Engineer: What is the target?

Analyst: Limonene-1,2-epoxide hydrolase from Neptunomonas, possibly just one domain of it.

Engineer: And the site? Here are the sequences.

Target: MKASETLEEYIRFFNTLEQGLNNGALERLTHANMRFSDPFNDVQGREQVTAVLTHFVKQVKAPHFNVLHIAWDQQVCLLRWDFSGELPKIGQWSFPGVSEIHFNDEGLITLHQDHWDASQFFYQKLPIIGPVLRWIRKQAQPA

Starting design, a 74-residue minibinder: HLSRAEIFRVIGRIIEMMARVYWDALFQGGEEVETLEERVREEIEEHDLPPDLAEILLDIAEKVKEDVRELLAQ

Analyst: The binder's first and third helices meet a largely hydrophobic surface, including target F40, F56, L87 and the stretch from F122 to I136, with polar N41, Q59 and K89 alongside. Every structure and outcome here is computed, and none is confirmed by experiment.

Engineer: The first round is L26S/F27W. Binder L26 rests on target L87, P88 and F122. Binder F27 touches target F56, Q59, V60 and L87, and its backbone hydrogen-bonds to H55. Can I order this without worrying about losing binding?

Analyst: No, predicted binding drops sharply, with no credible pose. Serine may leave a gap while tryptophan crowds its neighbors, but their effects can't be separated.

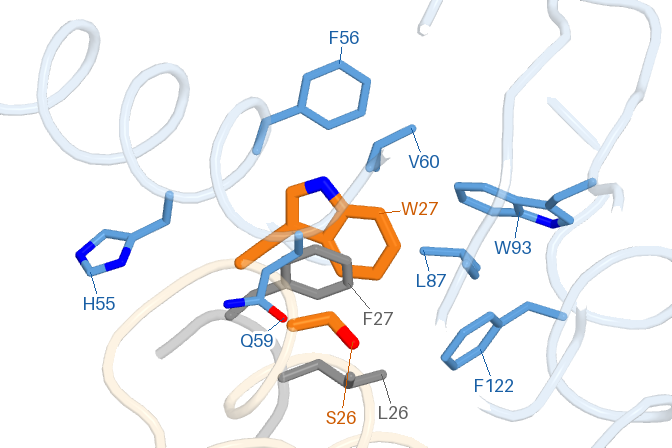
L26S/F27W near target F56, L87 and F122, with old side chains gray, new ones orange and target residues blue. Each close-up shows one of several predicted models, with close polar atoms joined by dashes; the text counts only contacts that most of the models share.

Engineer: F27N/I60P changes the same phenylalanine, plus binder I60, which touches target V132. Would this variant lose grip?

Analyst: Yes, its predicted grip loosens greatly, and the binder has no reliable placement. Asparagine is polar for such a greasy patch, and proline could disrupt the third helix. Either might suffice.

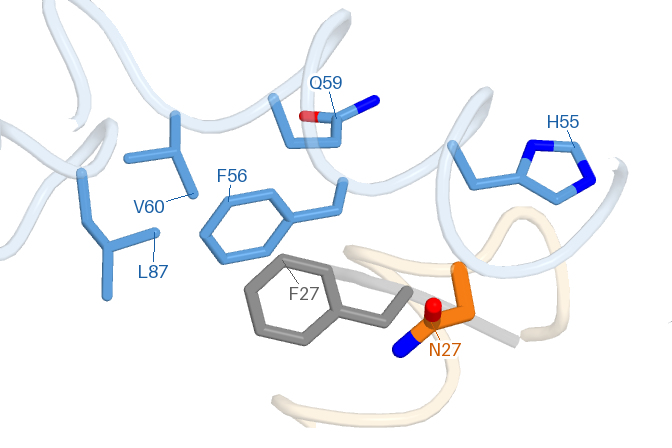
F27N beside target H55, F56, V60 and L87.

Engineer: Binder R20 lies against target F40. In which direction does R20N push binding?

Analyst: Nowhere much, in the prediction. N20 hydrogen-bonds to target Y123 instead, perhaps making up for the lost packing. The starting design remains the incumbent.

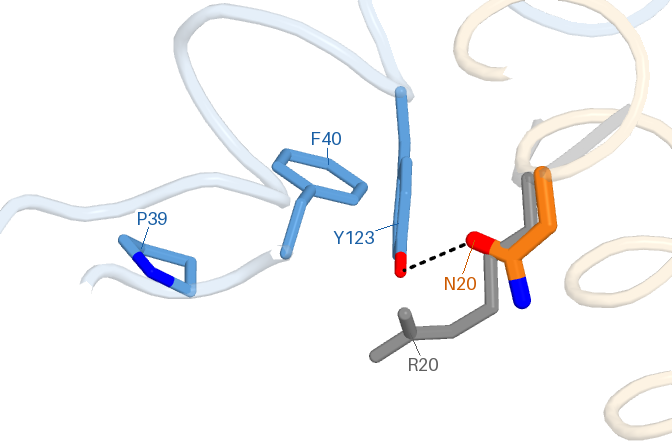
R20N with target P39, F40 and Y123.

Engineer: F27Y adds a hydroxyl to the ring sitting among target F56, Q59, V60 and L87. Can I safely order it?

Analyst: No, binding is expected to fall steeply, and no convincing complex forms. This replacement comes alone, so it isolates position 27. I infer a snug, nonpolar pocket suited to phenylalanine's size, with little room for a hydroxyl.

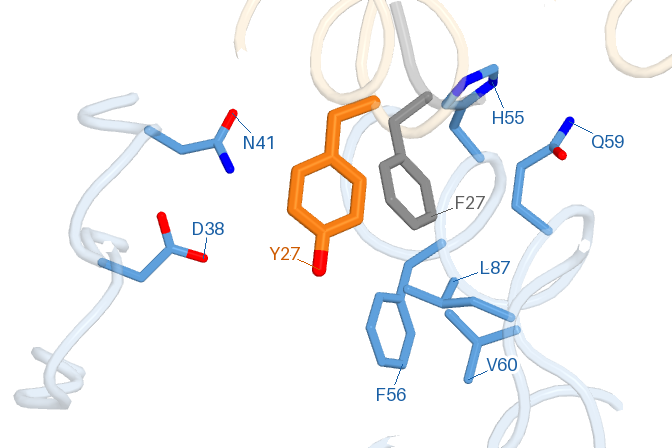
F27Y among target F56, Q59, V60 and L87.

Engineer: Binder R4 only grazes target Q139. Would R4K loosen the grip?

Analyst: No, the modelled grip stays about the same. K4 makes no lasting target contact, while binder E70 gains a salt bridge to target K89. Arginine probably contributes little here, and it stays.

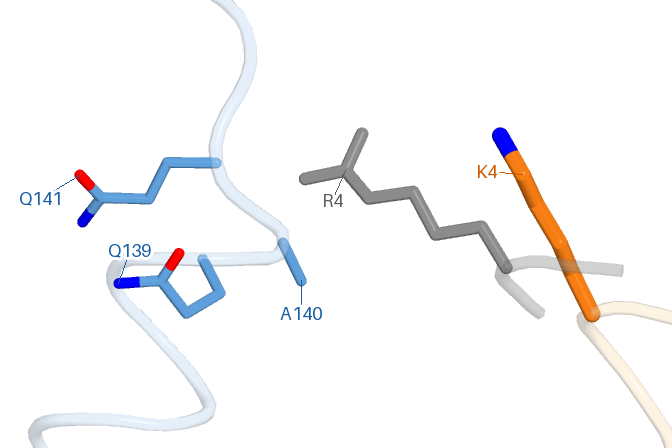
R4K near target Q139, A140 and Q141.

Engineer: F27A/E70M alters the ring by target F56 and L87, and binder E70, which just brushes target K89. Which way does binding go?

Analyst: Far downward in the prediction, without a dependable pose. Alanine would leave the pocket mostly empty, consistent with the other replacements at 27, though E70M may contribute.

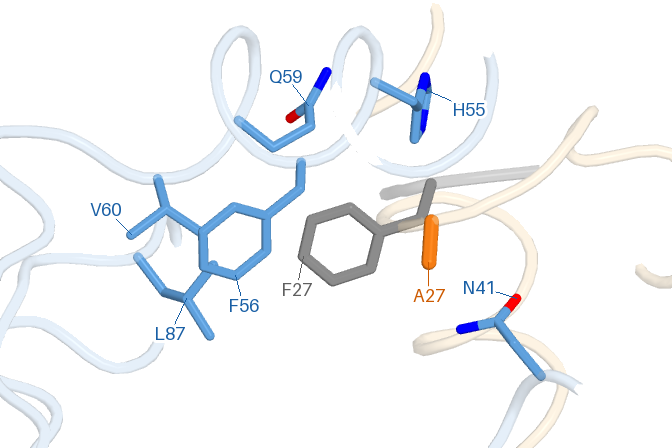
F27A facing target F56, Q59, V60 and L87.

Engineer: In R4W/V64I, binder R4 skims target Q139 and binder V64 contacts target I128. Can I order it without losing binding?

Analyst: No, predicted binding drops. W4 packs on target W135 and Q139, and I64 keeps I128. Other contacts shift: binder I11 gains target V132, for example, but binder I15, M18 and D67 lose target L133, I129 and I128, respectively. The added bulk may reseat the helices, though neither replacement can be singled out.

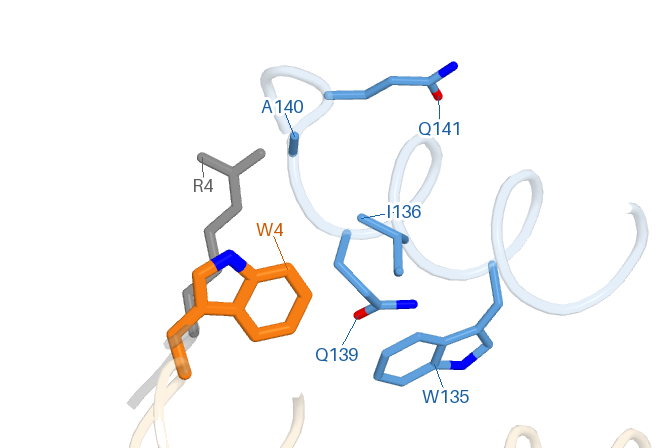
R4W beside target W135, I136 and Q139.

Engineer: Binder K63 leans on target I128. If K63R were made, would it lose grip?

Analyst: No, the computed grip is essentially unchanged. R63 hardly reaches I128, binder Y22 gains target I129, and binder L26 loses target L87. This looks like an even trade, so the incumbent stands.

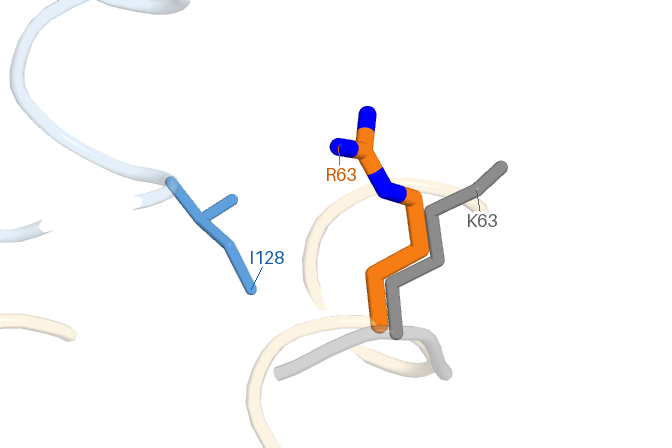
K63R next to target I128.

Engineer: Now R20Y/Y22F. Binder R20 touches target F40, and binder Y22 touches target F122 and L126. Where does this push binding?

Analyst: Downward, by prediction. Both new rings keep those partners, but the first helix shifts its contacts. Binder I7 and I11 gain target W135, while binder I11, I15 and M18 lose target I136, L133 and I129, respectively. That rearrangement may be the cost, with either replacement responsible.

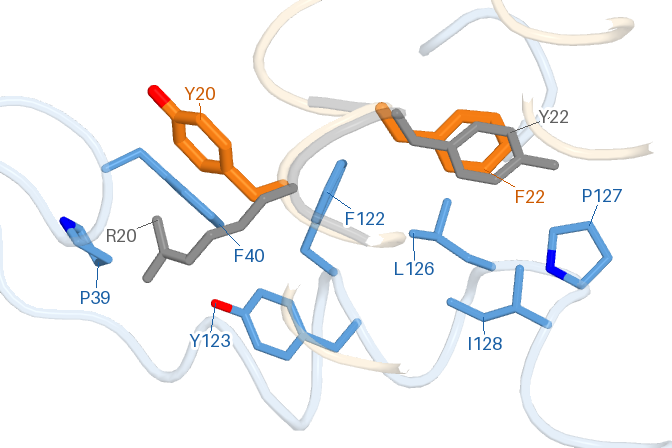
R20Y/Y22F with target F40, F122 and L126.

Engineer: A19L/L26N changes binder A19, against target Y123, and binder L26, against target L87, P88 and F122. Can I order it without worry?

Analyst: No, expected binding falls drastically, and no trustworthy pose emerges. Asparagine would bury an amide among hydrophobic groups, and leucine may be too large at 19. The pair leaves the cause open.

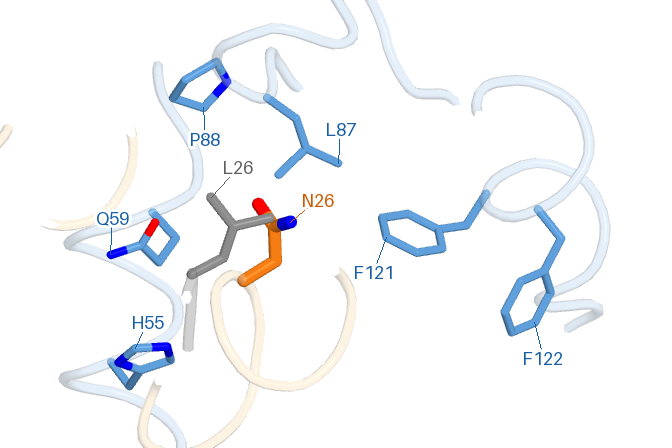
L26N near target L87, P88 and F122.

Engineer: In I56R/L71Y, binder I56 has no persistent target contact, and binder L71 packs on target K89. Would this variant lose grip?

Analyst: No, its predicted grip tightens, making it the incumbent. Y71 packs on target P88 and K89 and hydrogen-bonds to Q59. R56 has no regular partner at this stage, and binder R20 gains a hydrogen bond to the target P39 backbone. Tyrosine's broad ring and polar tip plausibly suit this mixed edge, though its effect isn't isolated.

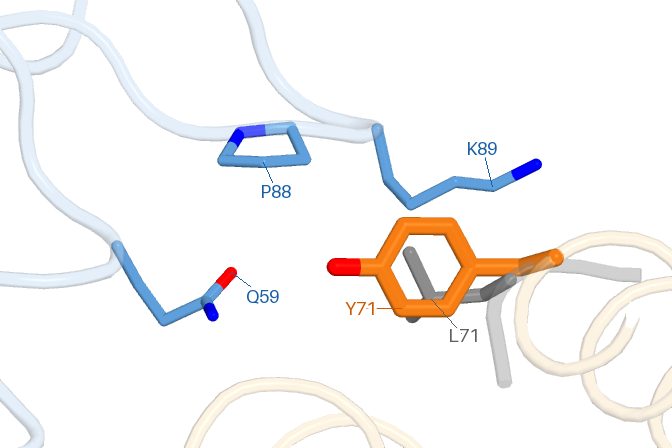
L71Y with target Q59, P88 and K89.

Engineer: Binder Y22 now rests on target L126 and P127, and binder L26 still on L87, P88 and F122. Which way does Y22M/L26R move binding?

Analyst: Steeply downward in the prediction, leaving no credible pose. Methionine gives up the flat ring, and arginine brings charge to a nonpolar patch. Every polar replacement at 26 fares badly, but always with a second change.

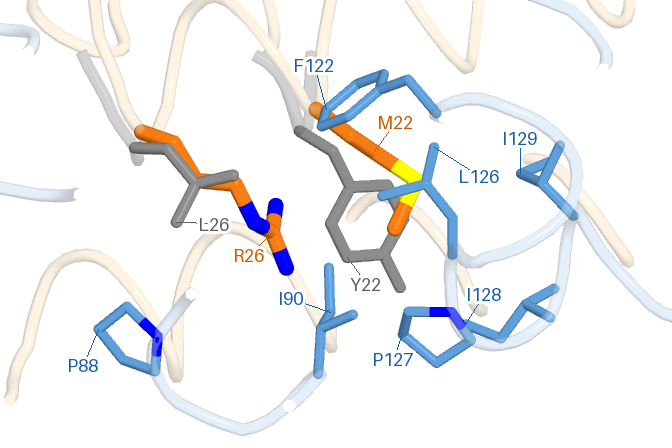
Y22M/L26R near target P88, F122, L126 and P127.

Engineer: In the incumbent, binder E16 packs on target Y123. Can I order E16D without losing binding?

Analyst: Yes, binding is predicted to improve, and D16 is carried forward. It both packs on Y123 and hydrogen-bonds to it, while binder R4 gains packing and a backbone hydrogen bond with target A140. The shorter side chain probably positions its carboxylate better for the tyrosine hydroxyl.

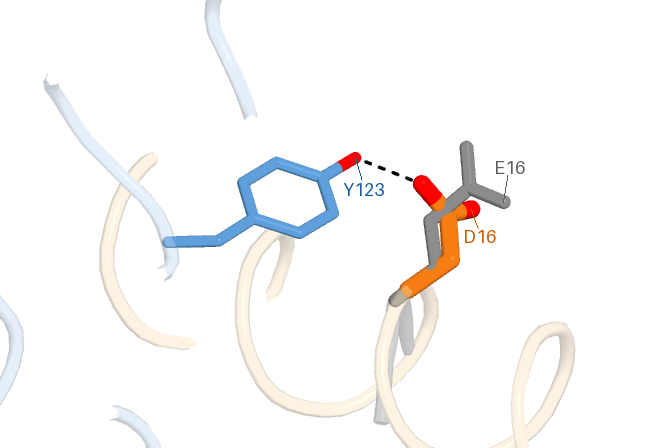
E16D beside target Y123.

Engineer: Next is A19V/Q28R. Binder A19 touches target Y123, and binder Q28, in a loop, hydrogen-bonds to target N41. Would the grip loosen?

Analyst: No, the modelled grip tightens, and both join the incumbent. V19 contacts target F40, F122, Y123 and L126. R28 keeps N41 and adds a hydrogen bond to the F40 backbone. Binder F8 gains target Q139 and binder Y22 bonds to the target P127 backbone, although binder D16 and W23 shed some packing. Valine seems to fill a small hollow while arginine extends polar reach, and the credit can't be divided.

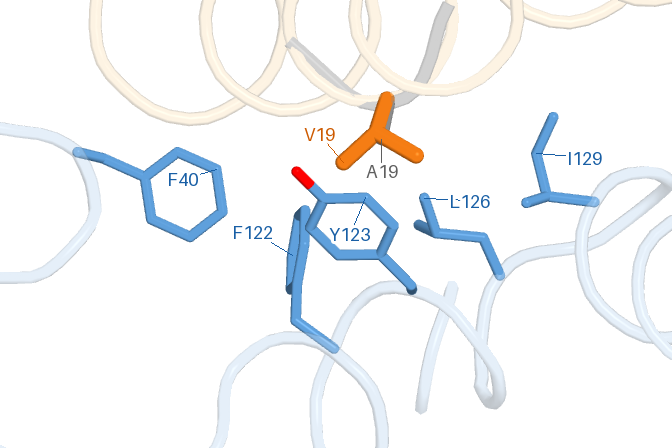
A19V among target F40, F122, Y123 and L126.

Engineer: Binder F8 lies on target I136, Q139 and A140. In which direction does F8Y push binding?

Analyst: Predicted binding stays about level, so F8 remains. Y8 packs on I136 and A140 and hydrogen-bonds to the Q139 backbone. That bond may merely replace one with water.

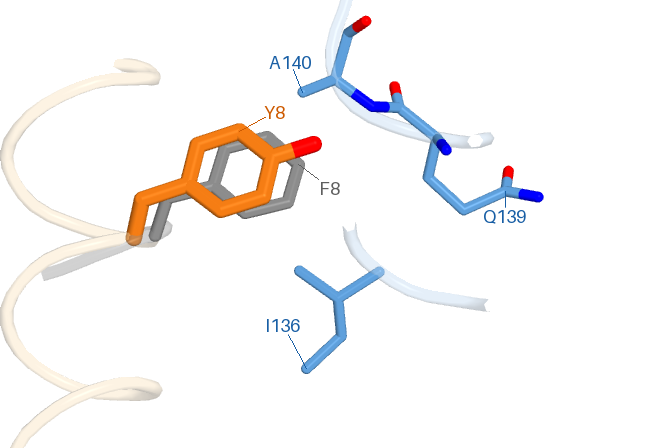
F8Y with target I136, Q139 and A140.

Engineer: Binder D67 forms a salt bridge with target K89 and touches I128. Can I safely order D67N?

Analyst: No, binding is expected to drop. N67 packs on target P127 and I128, but the salt bridge disappears. Binder Y71 also loses its bond to target Q59, and binder L26 loses target L87 and P88. The charge pair probably steadies this side of the interface.

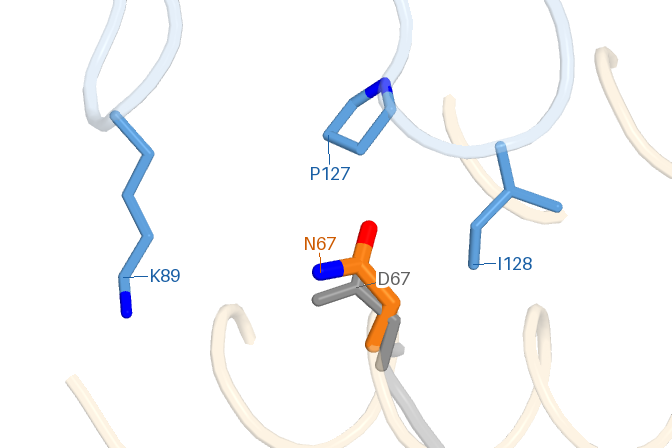
D67N near target K89, P127 and I128.

Engineer: Binder I15 sits against target L133 and I136. If I15F were made, would it lose grip?

Analyst: Yes, its predicted grip loosens greatly. F15 keeps both partners and adds target Y123, I129 and V132, while binder L26 loses target L87. The contacts alone don't explain so large a fall, though the ring might wedge the surfaces apart.

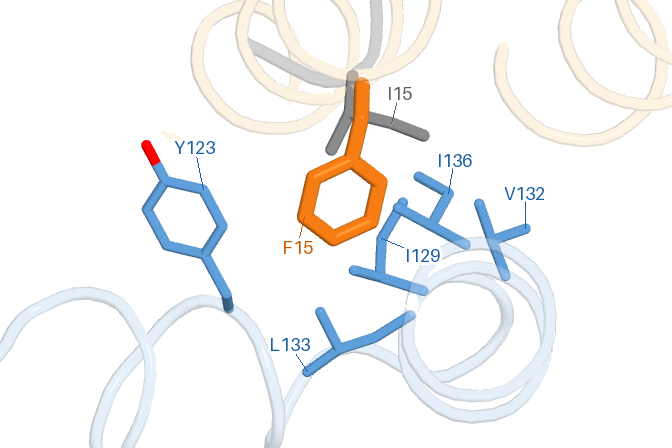
I15F among target Y123, I129, V132, L133 and I136.

Engineer: Binder D16 hydrogen-bonds to target Y123. Which way does D16N send binding?

Analyst: Downward, as computed. N16 keeps that bond, but binder R20 loses its bond to the target P39 backbone. A carboxylate may accept the tyrosine's hydrogen bond more strongly, or help orient R20. With aspartate also ahead of glutamate, both length and charge seem to matter.

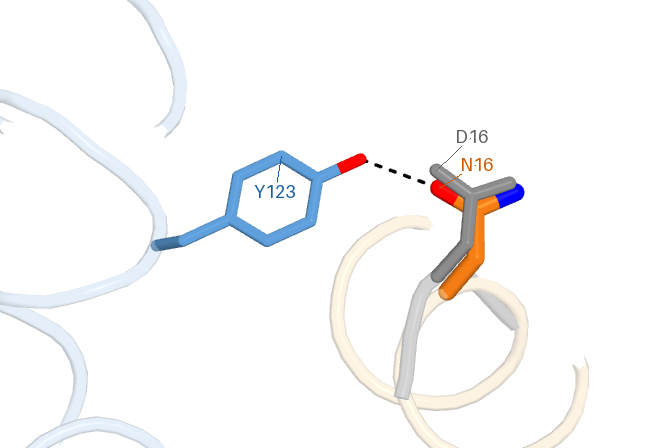
D16N next to target Y123.

Engineer: Which design is best overall?

Analyst: The incumbent, carrying E16D/A19V/Q28R/I56R/L71Y. Its predicted binding is far better than the start's, with a confidently modelled interface in which binder R56 now packs on target W135.

Its sequence: HLSRAEIFRVIGRIIDMMVRVYWDALFRGGEEVETLEERVREEIEEHDLPPDLAERLLDIAEKVKEDVREYLAQ

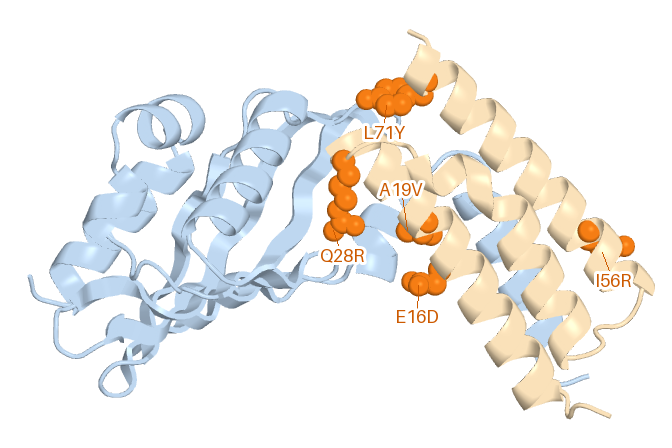
The whole final complex, with the target pale blue, the binder pale orange and side chains that differ from the start as orange spheres.

Engineer: What does this target want from a binder?

Analyst: The predictions favor a closely fitted hydrophobic center. That means binder F27 against target F56, V60 and L87, isoleucine at 15 against target L133 and I136, and probably leucine at 26 and valine at 19 by target F122. Binder Y22 and W23 add aromatic packing, though neither is tested alone.

Around that center, they favor short, negative side chains: binder D16 for target Y123, and binder D67 for target K89. Binder Y71 and R28 supply hydrogen bonds to target Q59 and N41, each arriving as half of a pair. Binder positions 4, 8 and 63 tolerate the conservative replacements tried, and 20 accepts asparagine.

They disfavor even an added hydroxyl at 27, a phenyl ring at 15, neutralizing either aspartate and, less certainly, polar residues at 26. Extra contacts alone don't ensure better predicted binding.